Researcher: What is the target, and which binder do we start from?
The target, a DUF5082 family protein from Sporosarcina, possibly shown as a single domain: MTKTELINRRWGYRNQRSQKQLQAYGLAQKLERLKKAKLEFAGIIEDSNYYKKKITNLEIDPGLWKGETEKTYKSDHQNSMEKSISGYIVHLKKVEDGIDNEIERLTTQLTNCQSDIAHLNTSIANITMTISTLKEE
The starting binder, a nanobody: QVQLQESGGGLVQAGGSLRLSCAASGTISSFEHIGWYRQAPGKERELVAGIDDDGDTNYADSVKSRFTISRDNAKNTVYLQMNSLKPEDTAVYYCAADRPFALEFNYWGQGTQVTVSS

Here is the predicted structure of the unmutated complex.
């Protein structure tokens, strides 16, 4: 191959590397946003568990237990609130699992991009060495 | 750490000229290549022009003969002279630099807006 042909091929590898680097940059930015969202969801789940525990452990003032109707009403309201927050927590955990799956998928894509960049760097280095042996002509 | 800062964008009439500058905080001669990219709304970022440490240049077909990339190592700056501007050149223009062997990502500037009115 002529020196000019090698220089053109190296620009081809550099352009491919730039496309992969741009893709990797976008994947990394998306991963950072997902990891932040996961931390926020974990906090919401922890807060929700705290309020669920507070509702479950609500003590009824003995002076307020006057009749079966009042006892039944308070128990039904406490059970309804606990069921509602438990359902909410289940949905939050499903969203968190979805975030984890997407993080895993994008991490694999980023790793593949980085591997492609490493191979292109090797090709560029090899062709640069070959070009340097042709400089004396 | 390397920081890149673009400047020189603005509003210009079709057929006009602009000169973009990319100032680097690190030595640009240590990069394998540095280049200009652009991104129009709703489009992917594309290479416009590149220059390597030997001074070899590369241009996208859409800008060939109208744009000229150059560098000044003493000022640690790369320039993009844009002549005969067209409305389709409207985009945010980014400066980017590649380091050999160690880069996971390009170093990117924050971008400068170029708007070409008809």
């Amino acid at each position: 191959m002529t020196k000019t042909e090698l220089i053109n091929r190296r620009w081809g590898y550099r352009n491919q590397r730039s496309q992969k680097q741009l893709q990797a940059y976008g994947l990394a930015q998306k991963l950072e946003r997902l990891k932040k969202a996961k931390l926020e969801f974990a906090g919401i789940i922890e807060d929700s568990n705290y309020y669920k525990k507070k509702i479950t452990n609500l003590e009824i003032d003995p002076g307020l237990w006057k009749g079966e109707t009042e006892k039944t009403y308070k128990s039904d309201h406490q059970n309804s609130m606990e069921k509602s927050i438990s359902g909410y927590i289940v949905h939050l955990k499903k969203v968190e699992d979805g975030i984890d799956n997407e993080i895993e998928r994008l991490t694999t894509q980023l790793t593949n991009c980085q591997s492609d960049i490493a191979h292109l760097n090797t090709s560029i280095a090899n062709i640069t060495m070959t070009i340097s042996t042709l400089k004396e002509e | 750490q390397v920081q890149l800062q673009e400047s020189g964008g603005g509003l210009v009439q079709a057929g006009g000229s602009l000169r973009l500058s990319c100032a680097a905080s690190g030595t640009i001669s240590s990069f394998e290549h540095i280049g200009w990219y652009r991104q129009a709304p709703g489009k992917e970022r594309e290479l416009v022009a590149g220059i390597d440490d030997d001074g070899d240049t590369n241009y996208a077909d859409s800008v060939k003969s109208r744009f000229t990339i150059s560098r000044d190592n003493a000022k640690n700056t790369v320039y993009l002279q844009m002549n005969s501007l067209k409305p389709e050149d409207t985009a945010v223009y980014y400066c980017a630099a590649d380091r050999p062997f160690a880069l996971e990502f390009n170093y990117w500037g924050q971008g400068t807006q170029v708007t070409v009115s008809s």

Modeller: The site lies on helices. One stretch offers Ile7, Arg10, Trp11, Arg14, Asn15, Arg17, Ser18 and Gln21; another adds Asn121 and Ile124. It is therefore rich in positive charge, with one large aromatic ring and several polar groups. Each effect I report rests on an interface score from a structure prediction model; the structures are computed too, and nothing here is measured. Residues are numbered sequentially along each chain. The starting nanobody has no reliably placed pose, so its contacts are unknown.

Researcher: Take the first variant, with two substitutions in the binder: Glu32Asp in CDR1 and Glu104Arg in CDR3. What do the old residues touch, and what happens?

Modeller: Neither glutamate has a contact we can trust. Asp32 keeps the negative charge on a shorter side chain, while Arg104 reverses the charge. The pair scores level with the starting design, which stays the reference. The new side chains have no dependable contacts either, so the model offers no explanation.

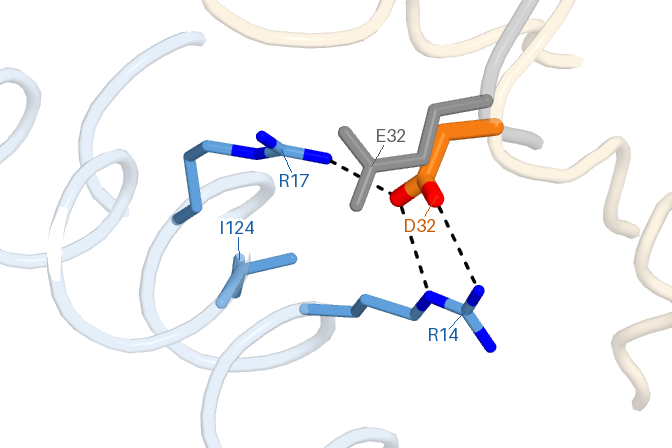
Close-up of Glu32Asp, with the old side chain in gray, the new one in orange and target residues Arg14, Arg17 and Ile124 in blue. Only one of the repeated predictions is pictured each time, with dashes for its possible hydrogen bonds; the discussion ignores those that don't recur across predictions.

Researcher: Next, Glu32Tyr in CDR1 comes with Gly50Phe in CDR2. That swaps an acid for a ring, and the smallest residue for another ring. Are the old contacts known?

Modeller: They are not. This variant scores below the reference, which is kept. No trustworthy contacts appear for Tyr32 or Phe50. Losing a negative charge opposite an arginine-rich surface may contribute, but the two substitutions are not separated.

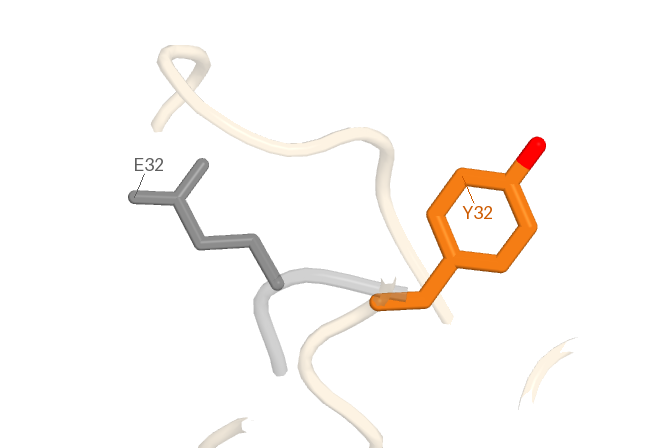
Close-up of Glu32Tyr, with the old binder laid onto the new pose and no target residue close enough to be drawn.

Researcher: What about Thr57Ile in CDR2 together with Phe105Leu in CDR3? One trades a hydroxyl for a greasy side chain, the other an aromatic ring for a smaller aliphatic group.

Modeller: Again, the old residues have no reliable contacts to lose. The modelled interface neither improves nor deteriorates appreciably, and the reference stands. Ile57 and Leu105 remain without a dependable placement, so the contacts cannot say whether two effects cancel or neither matters.

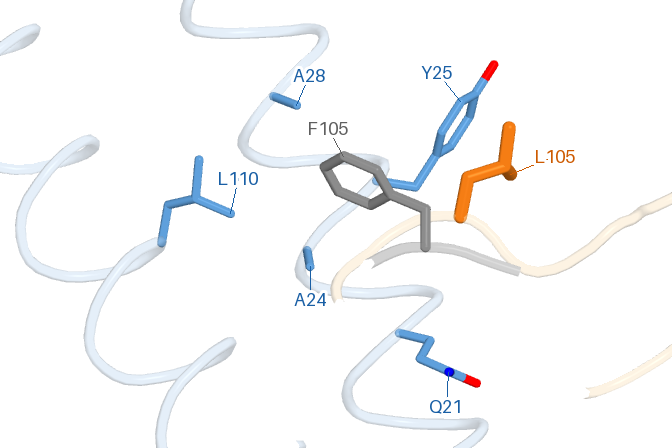
Close-up of Phe105Leu, with target residues Gln21, Ala24, Tyr25, Ala28 and Leu110.

Researcher: Then Phe105Met tests that CDR3 position alone, replacing the ring with a flexible, still hydrophobic chain. How does it do?

Modeller: Phe105 starts without an established partner, and the variant is predicted to bind about as well as the reference, which does not change. Met105 has no settled contacts. Both side chains are hydrophobic, which may be why so little shifts.

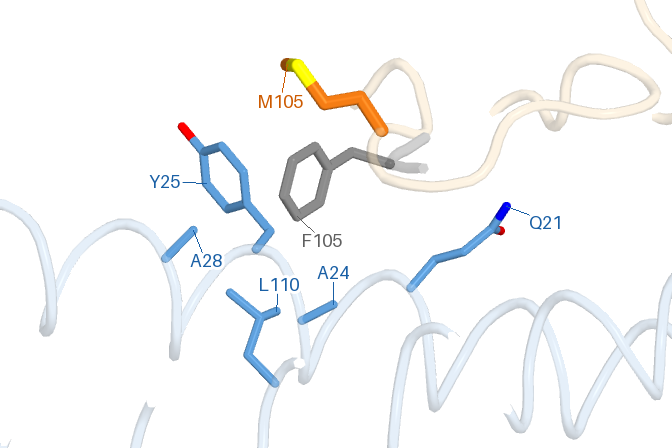
Close-up of Phe105Met, with target residues Gln21, Ala24, Tyr25, Ala28 and Leu110.

Researcher: Elsewhere in CDR3, Phe101Leu removes another ring while staying hydrophobic. Does the old residue touch anything?

Modeller: Nothing that can be stated with confidence. In silico the variant performs on a par with the reference, so Phe101 is retained. Leu101 is no better defined, and the contacts give no reason for the tie.

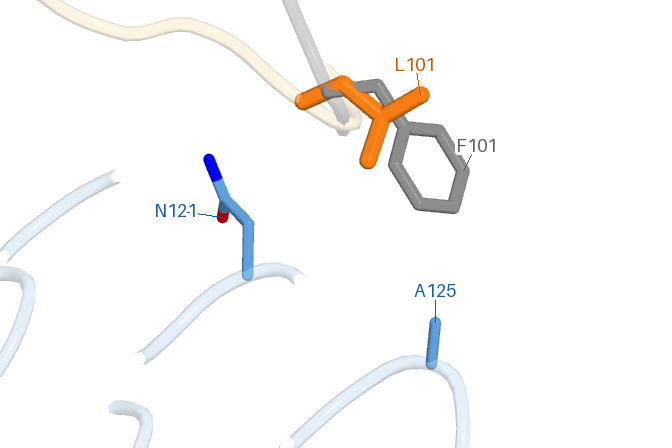
Close-up of Phe101Leu, with target residues Asn121 and Ala125.

Researcher: Glu32Asp returns in CDR1, now paired with Glu104Gly in CDR3, which deletes a charged side chain altogether. What follows?

Modeller: The starting contacts of both glutamates are still undefined. The score is essentially unchanged, and the reference remains in place. Neither Asp32 nor Gly104 gains a trustworthy contact. Asp32 preserves the charge, which may help explain its tolerance, though the pairing leaves that open.

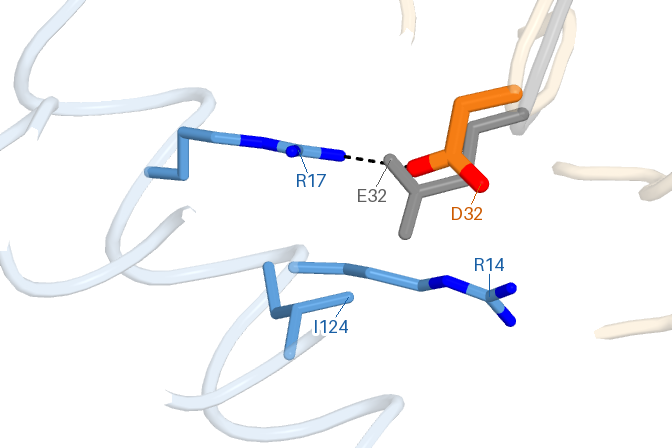
Close-up of Glu32Asp, with target residues Arg14, Arg17 and Ile124.

Researcher: Phe101Asn is a harsher test of the CDR3 position: a small polar amide in place of a ring. Is it tolerated?

Modeller: Phe101 still has no reliable partner in the model. The variant matches the reference closely, and the reference is carried forward. Asn101 has no dependable contacts, so this tie also goes unexplained.

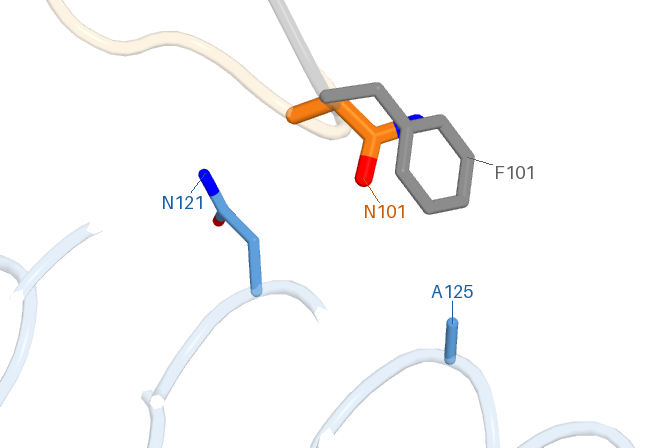
Close-up of Phe101Asn, with target residues Asn121 and Ala125.

Researcher: Ile51Arg in CDR2 puts a long positive side chain where a hydrophobic one was. The target surface already carries several arginines. Does that matter?

Modeller: No contact is established for Ile51. The predicted effect on binding is negligible, and the reference keeps Ile51. Arg51 is not confidently placed, so we cannot tell whether it faces the target's arginines at all.

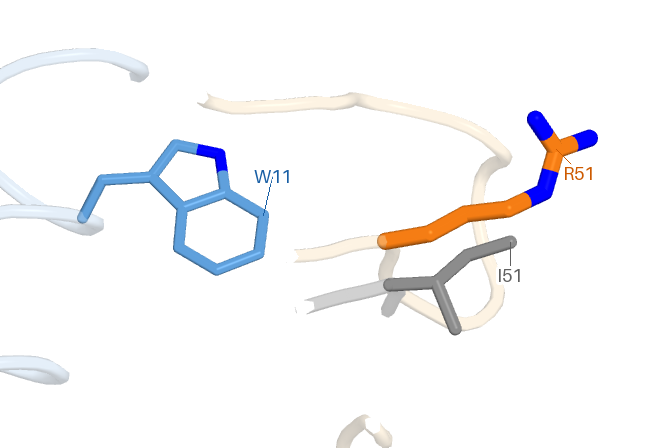
Close-up of Ile51Arg, with target residue Trp11.

Researcher: Two CDR2 acids change next: Asp54Gly loses a charge, while Asp56Glu keeps one on a longer side chain. What did they touch?

Modeller: Their contacts are unresolved. The variant comes out roughly even with the reference, and neither substitution is kept. Gly54 and Glu56 show no reliable contacts. Retaining the charge at 56 may soften the change, but the pair does not isolate that.

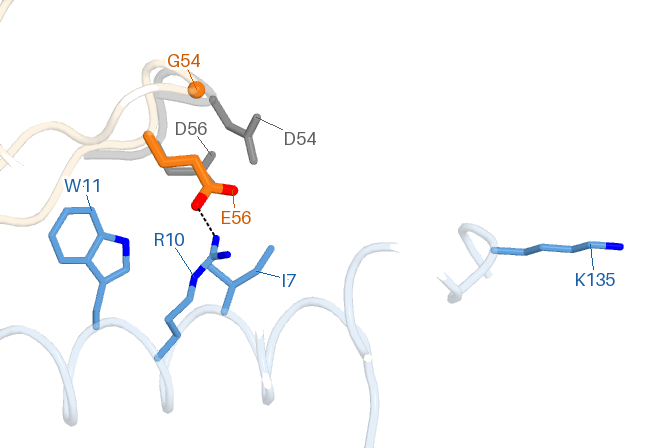
Close-up of Asp56Glu and Asp54Gly, with target residues Ile7, Arg10, Trp11 and Lys135.

Researcher: Consider Asp52Leu in CDR2 with Asp98Lys in CDR3. One acid becomes hydrophobic, the other becomes positive. Where does that land?

Modeller: Neither aspartate has a known partner at this stage. The variant underperforms the reference in silico, so both aspartates stay. Leu52 and Lys98 have no trustworthy contacts. Removing negative charge, and adding positive, is likely to suit an arginine-rich site poorly, but the blame cannot be divided.

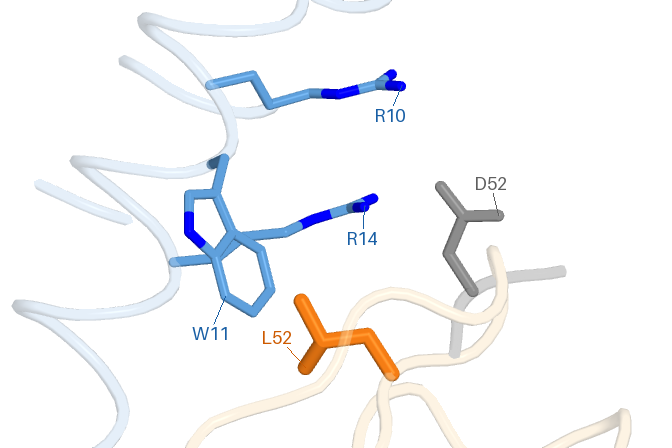
Close-up of Asp52Leu, with target residues Arg10, Trp11 and Arg14.

Researcher: Phe101Tyr keeps the CDR3 ring and adds a hydroxyl. Does the extra polar group change anything?

Modeller: Phe101 has no defined contact beforehand. The score barely moves, and the reference is unchanged. Tyr101 has no reliable contact either, so any role for the hydroxyl is invisible here.

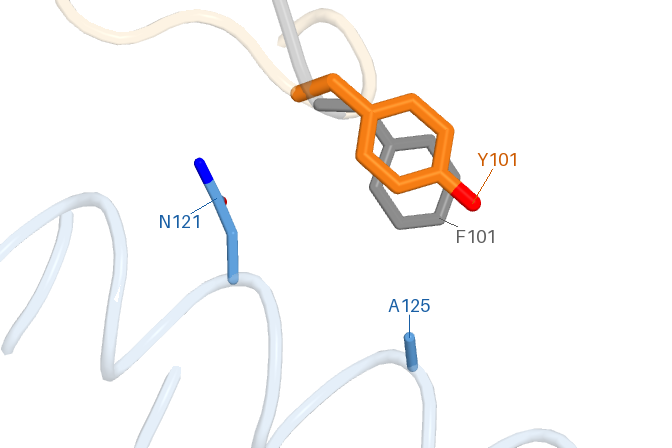
Close-up of Phe101Tyr, with target residues Asn121 and Ala125.

Researcher: Now Gly50Gln in CDR2 and Glu104Gln in CDR3. The first adds a side chain; the second removes a charge but keeps the length. Old contacts?

Modeller: None can be trusted for Gly50 or Glu104. This variant far outperforms the reference in silico and replaces it. A usable pose now appears: Gln50 packs against the target's Trp11 and hydrogen-bonds to Asn15, while Gln104 makes only slight contact with Gln21, Leu22, Ala24, Tyr25 and Gln114. Glycine has no side chain to do what Gln50 does, a plausible part of the gain, though the substitutions were tried together.

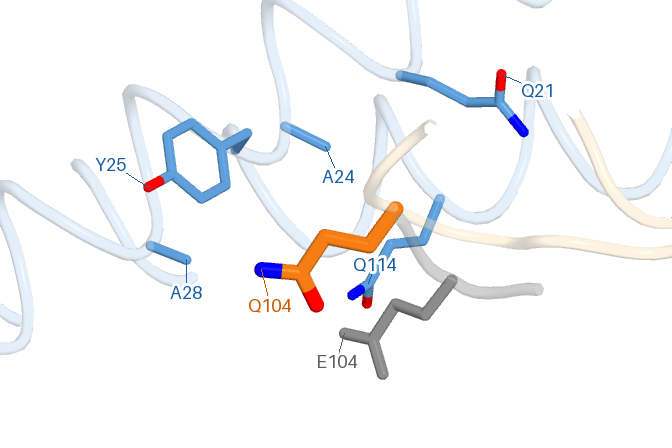
Close-up of Glu104Gln, with target residues Gln21, Ala24, Tyr25, Ala28 and Gln114.

Researcher: From that new reference, Leu103Ile and Asn106His both alter CDR3. What is at stake?

Modeller: Leu103 packs against the target's Ile117, and Asn106 lightly meets Ser18 and Gln21. The modelled interface improves, and this variant becomes the reference. Yet Ile103 has no lasting contact, and His106 only grazes Leu22. The gains lie elsewhere: the backbone of Thr57 hydrogen-bonds to Trp11, and Phe105 packs on Gln21. Those may outweigh the lost contact, but neither substitution can be credited alone.

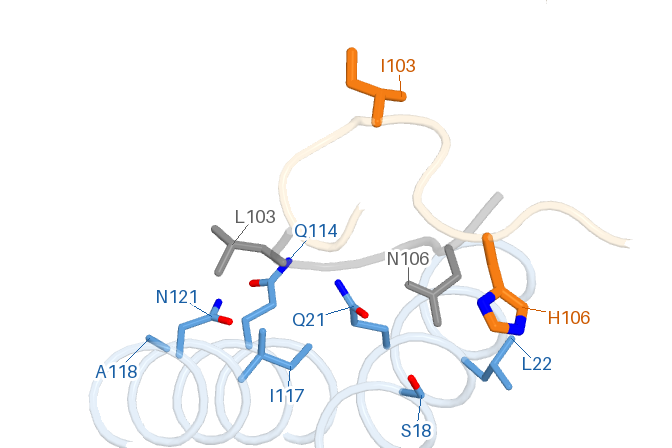
Close-up of Asn106His and Leu103Ile, with target residues Ser18, Gln21, Leu22, Gln114, Ile117, Ala118 and Asn121.

Researcher: Asp98Val in CDR3 is tried alone. In the current reference Asp98 hydrogen-bonds to the target's Ser18, and valine cannot replace that with its side chain. What happens?

Modeller: The variant is predicted to improve binding, and it becomes the reference. Val98 has only marginal contact with Arg17 and Ser18, but the neighbouring Phe105 now packs on both. That added packing may compensate for the lost hydrogen bond.

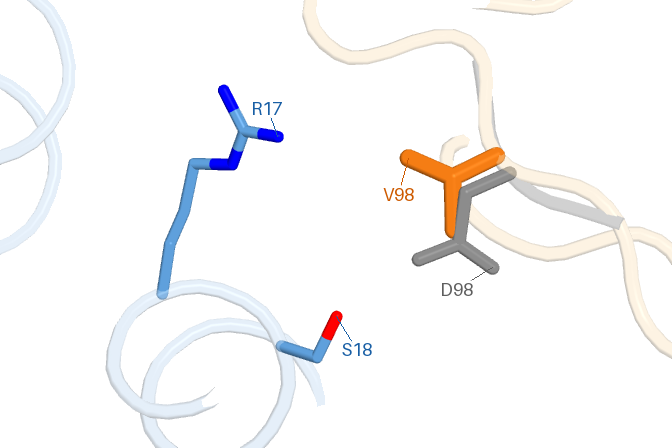
Close-up of Asp98Val, with target residues Arg17 and Ser18.

Researcher: Asp52Gln returns to CDR2. Asp52 forms salt bridges with the target's Arg10 and Arg14 and packs on Trp11. Glutamine is polar and longer, but neutral. Is polarity enough?

Modeller: It is not, according to the prediction: the variant scores far below the reference, which is retained. Gln52 has no reliably modelled contacts, as confidence in the pose is lost. The likely reason is charge, since a neutral amide cannot form salt bridges with arginines.

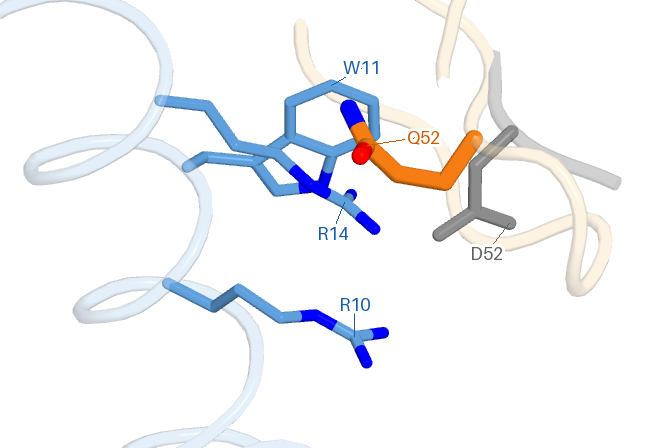
Close-up of Asp52Gln, with the variant laid onto the earlier design's pose and target residues Arg10, Trp11 and Arg14.

Researcher: Which design stands at the end?

Modeller: The one carrying Gly50Gln, Glu104Gln, Leu103Ile, Asn106His and Asp98Val. It scores far above the start, with moderate confidence in its predicted interface.
The best design: QVQLQESGGGLVQAGGSLRLSCAASGTISSFEHIGWYRQAPGKERELVAQIDDDGDTNYADSVKSRFTISRDNAKNTVYLQMNSLKPEDTAVYYCAAVRPFAIQFHYWGQGTQVTVSS

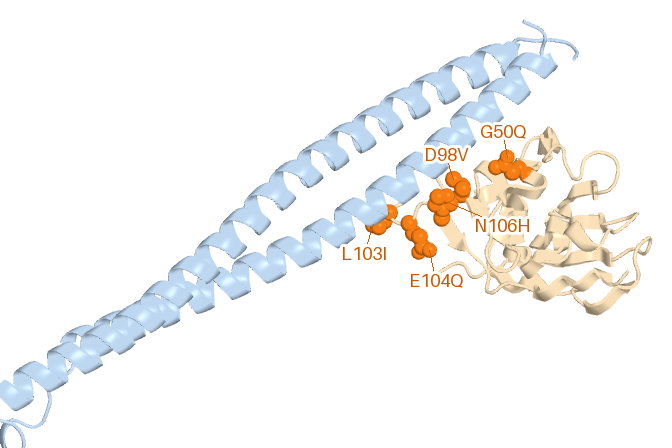
The whole final complex, with the target in pale blue, the binder in pale orange and the side chains that differ from the start as orange spheres.

Researcher: So what does this target want from a binder?

Modeller: The predictions favor acids facing its arginines. Asp52 has the clearest support: Gln52 alone is far worse, and Leu52 is worse in a pair. Glu32 bridges Arg14 and Arg17, and Asp56 bridges Arg10; Asp32 and Glu56, which keep the charge, cost nothing visible in their pairs, whereas Tyr32 appears only in a worse one.

Around Trp11, the model favors a side chain at 50 that can both pack and hydrogen-bond, as Gln50 does, with His33 and Asn58 packing alongside. Phe50 was in a losing pair, so bulk alone may not suffice.

In CDR3, Phe105 packs on Arg17, Ser18 and Gln21, which argues for a hydrophobic residue there, though not strictly an aromatic one, since Met105 tied. Val98 is preferred to Asp98, so not every acid helps. Phe101 packs on Asn121 but seems replaceable.

One caution: the ties all come from the starting background, where no pose was reliable, so they are weak evidence of tolerance. What to avoid most is neutralizing Asp52. Whether any of these designs truly binds remains unknown.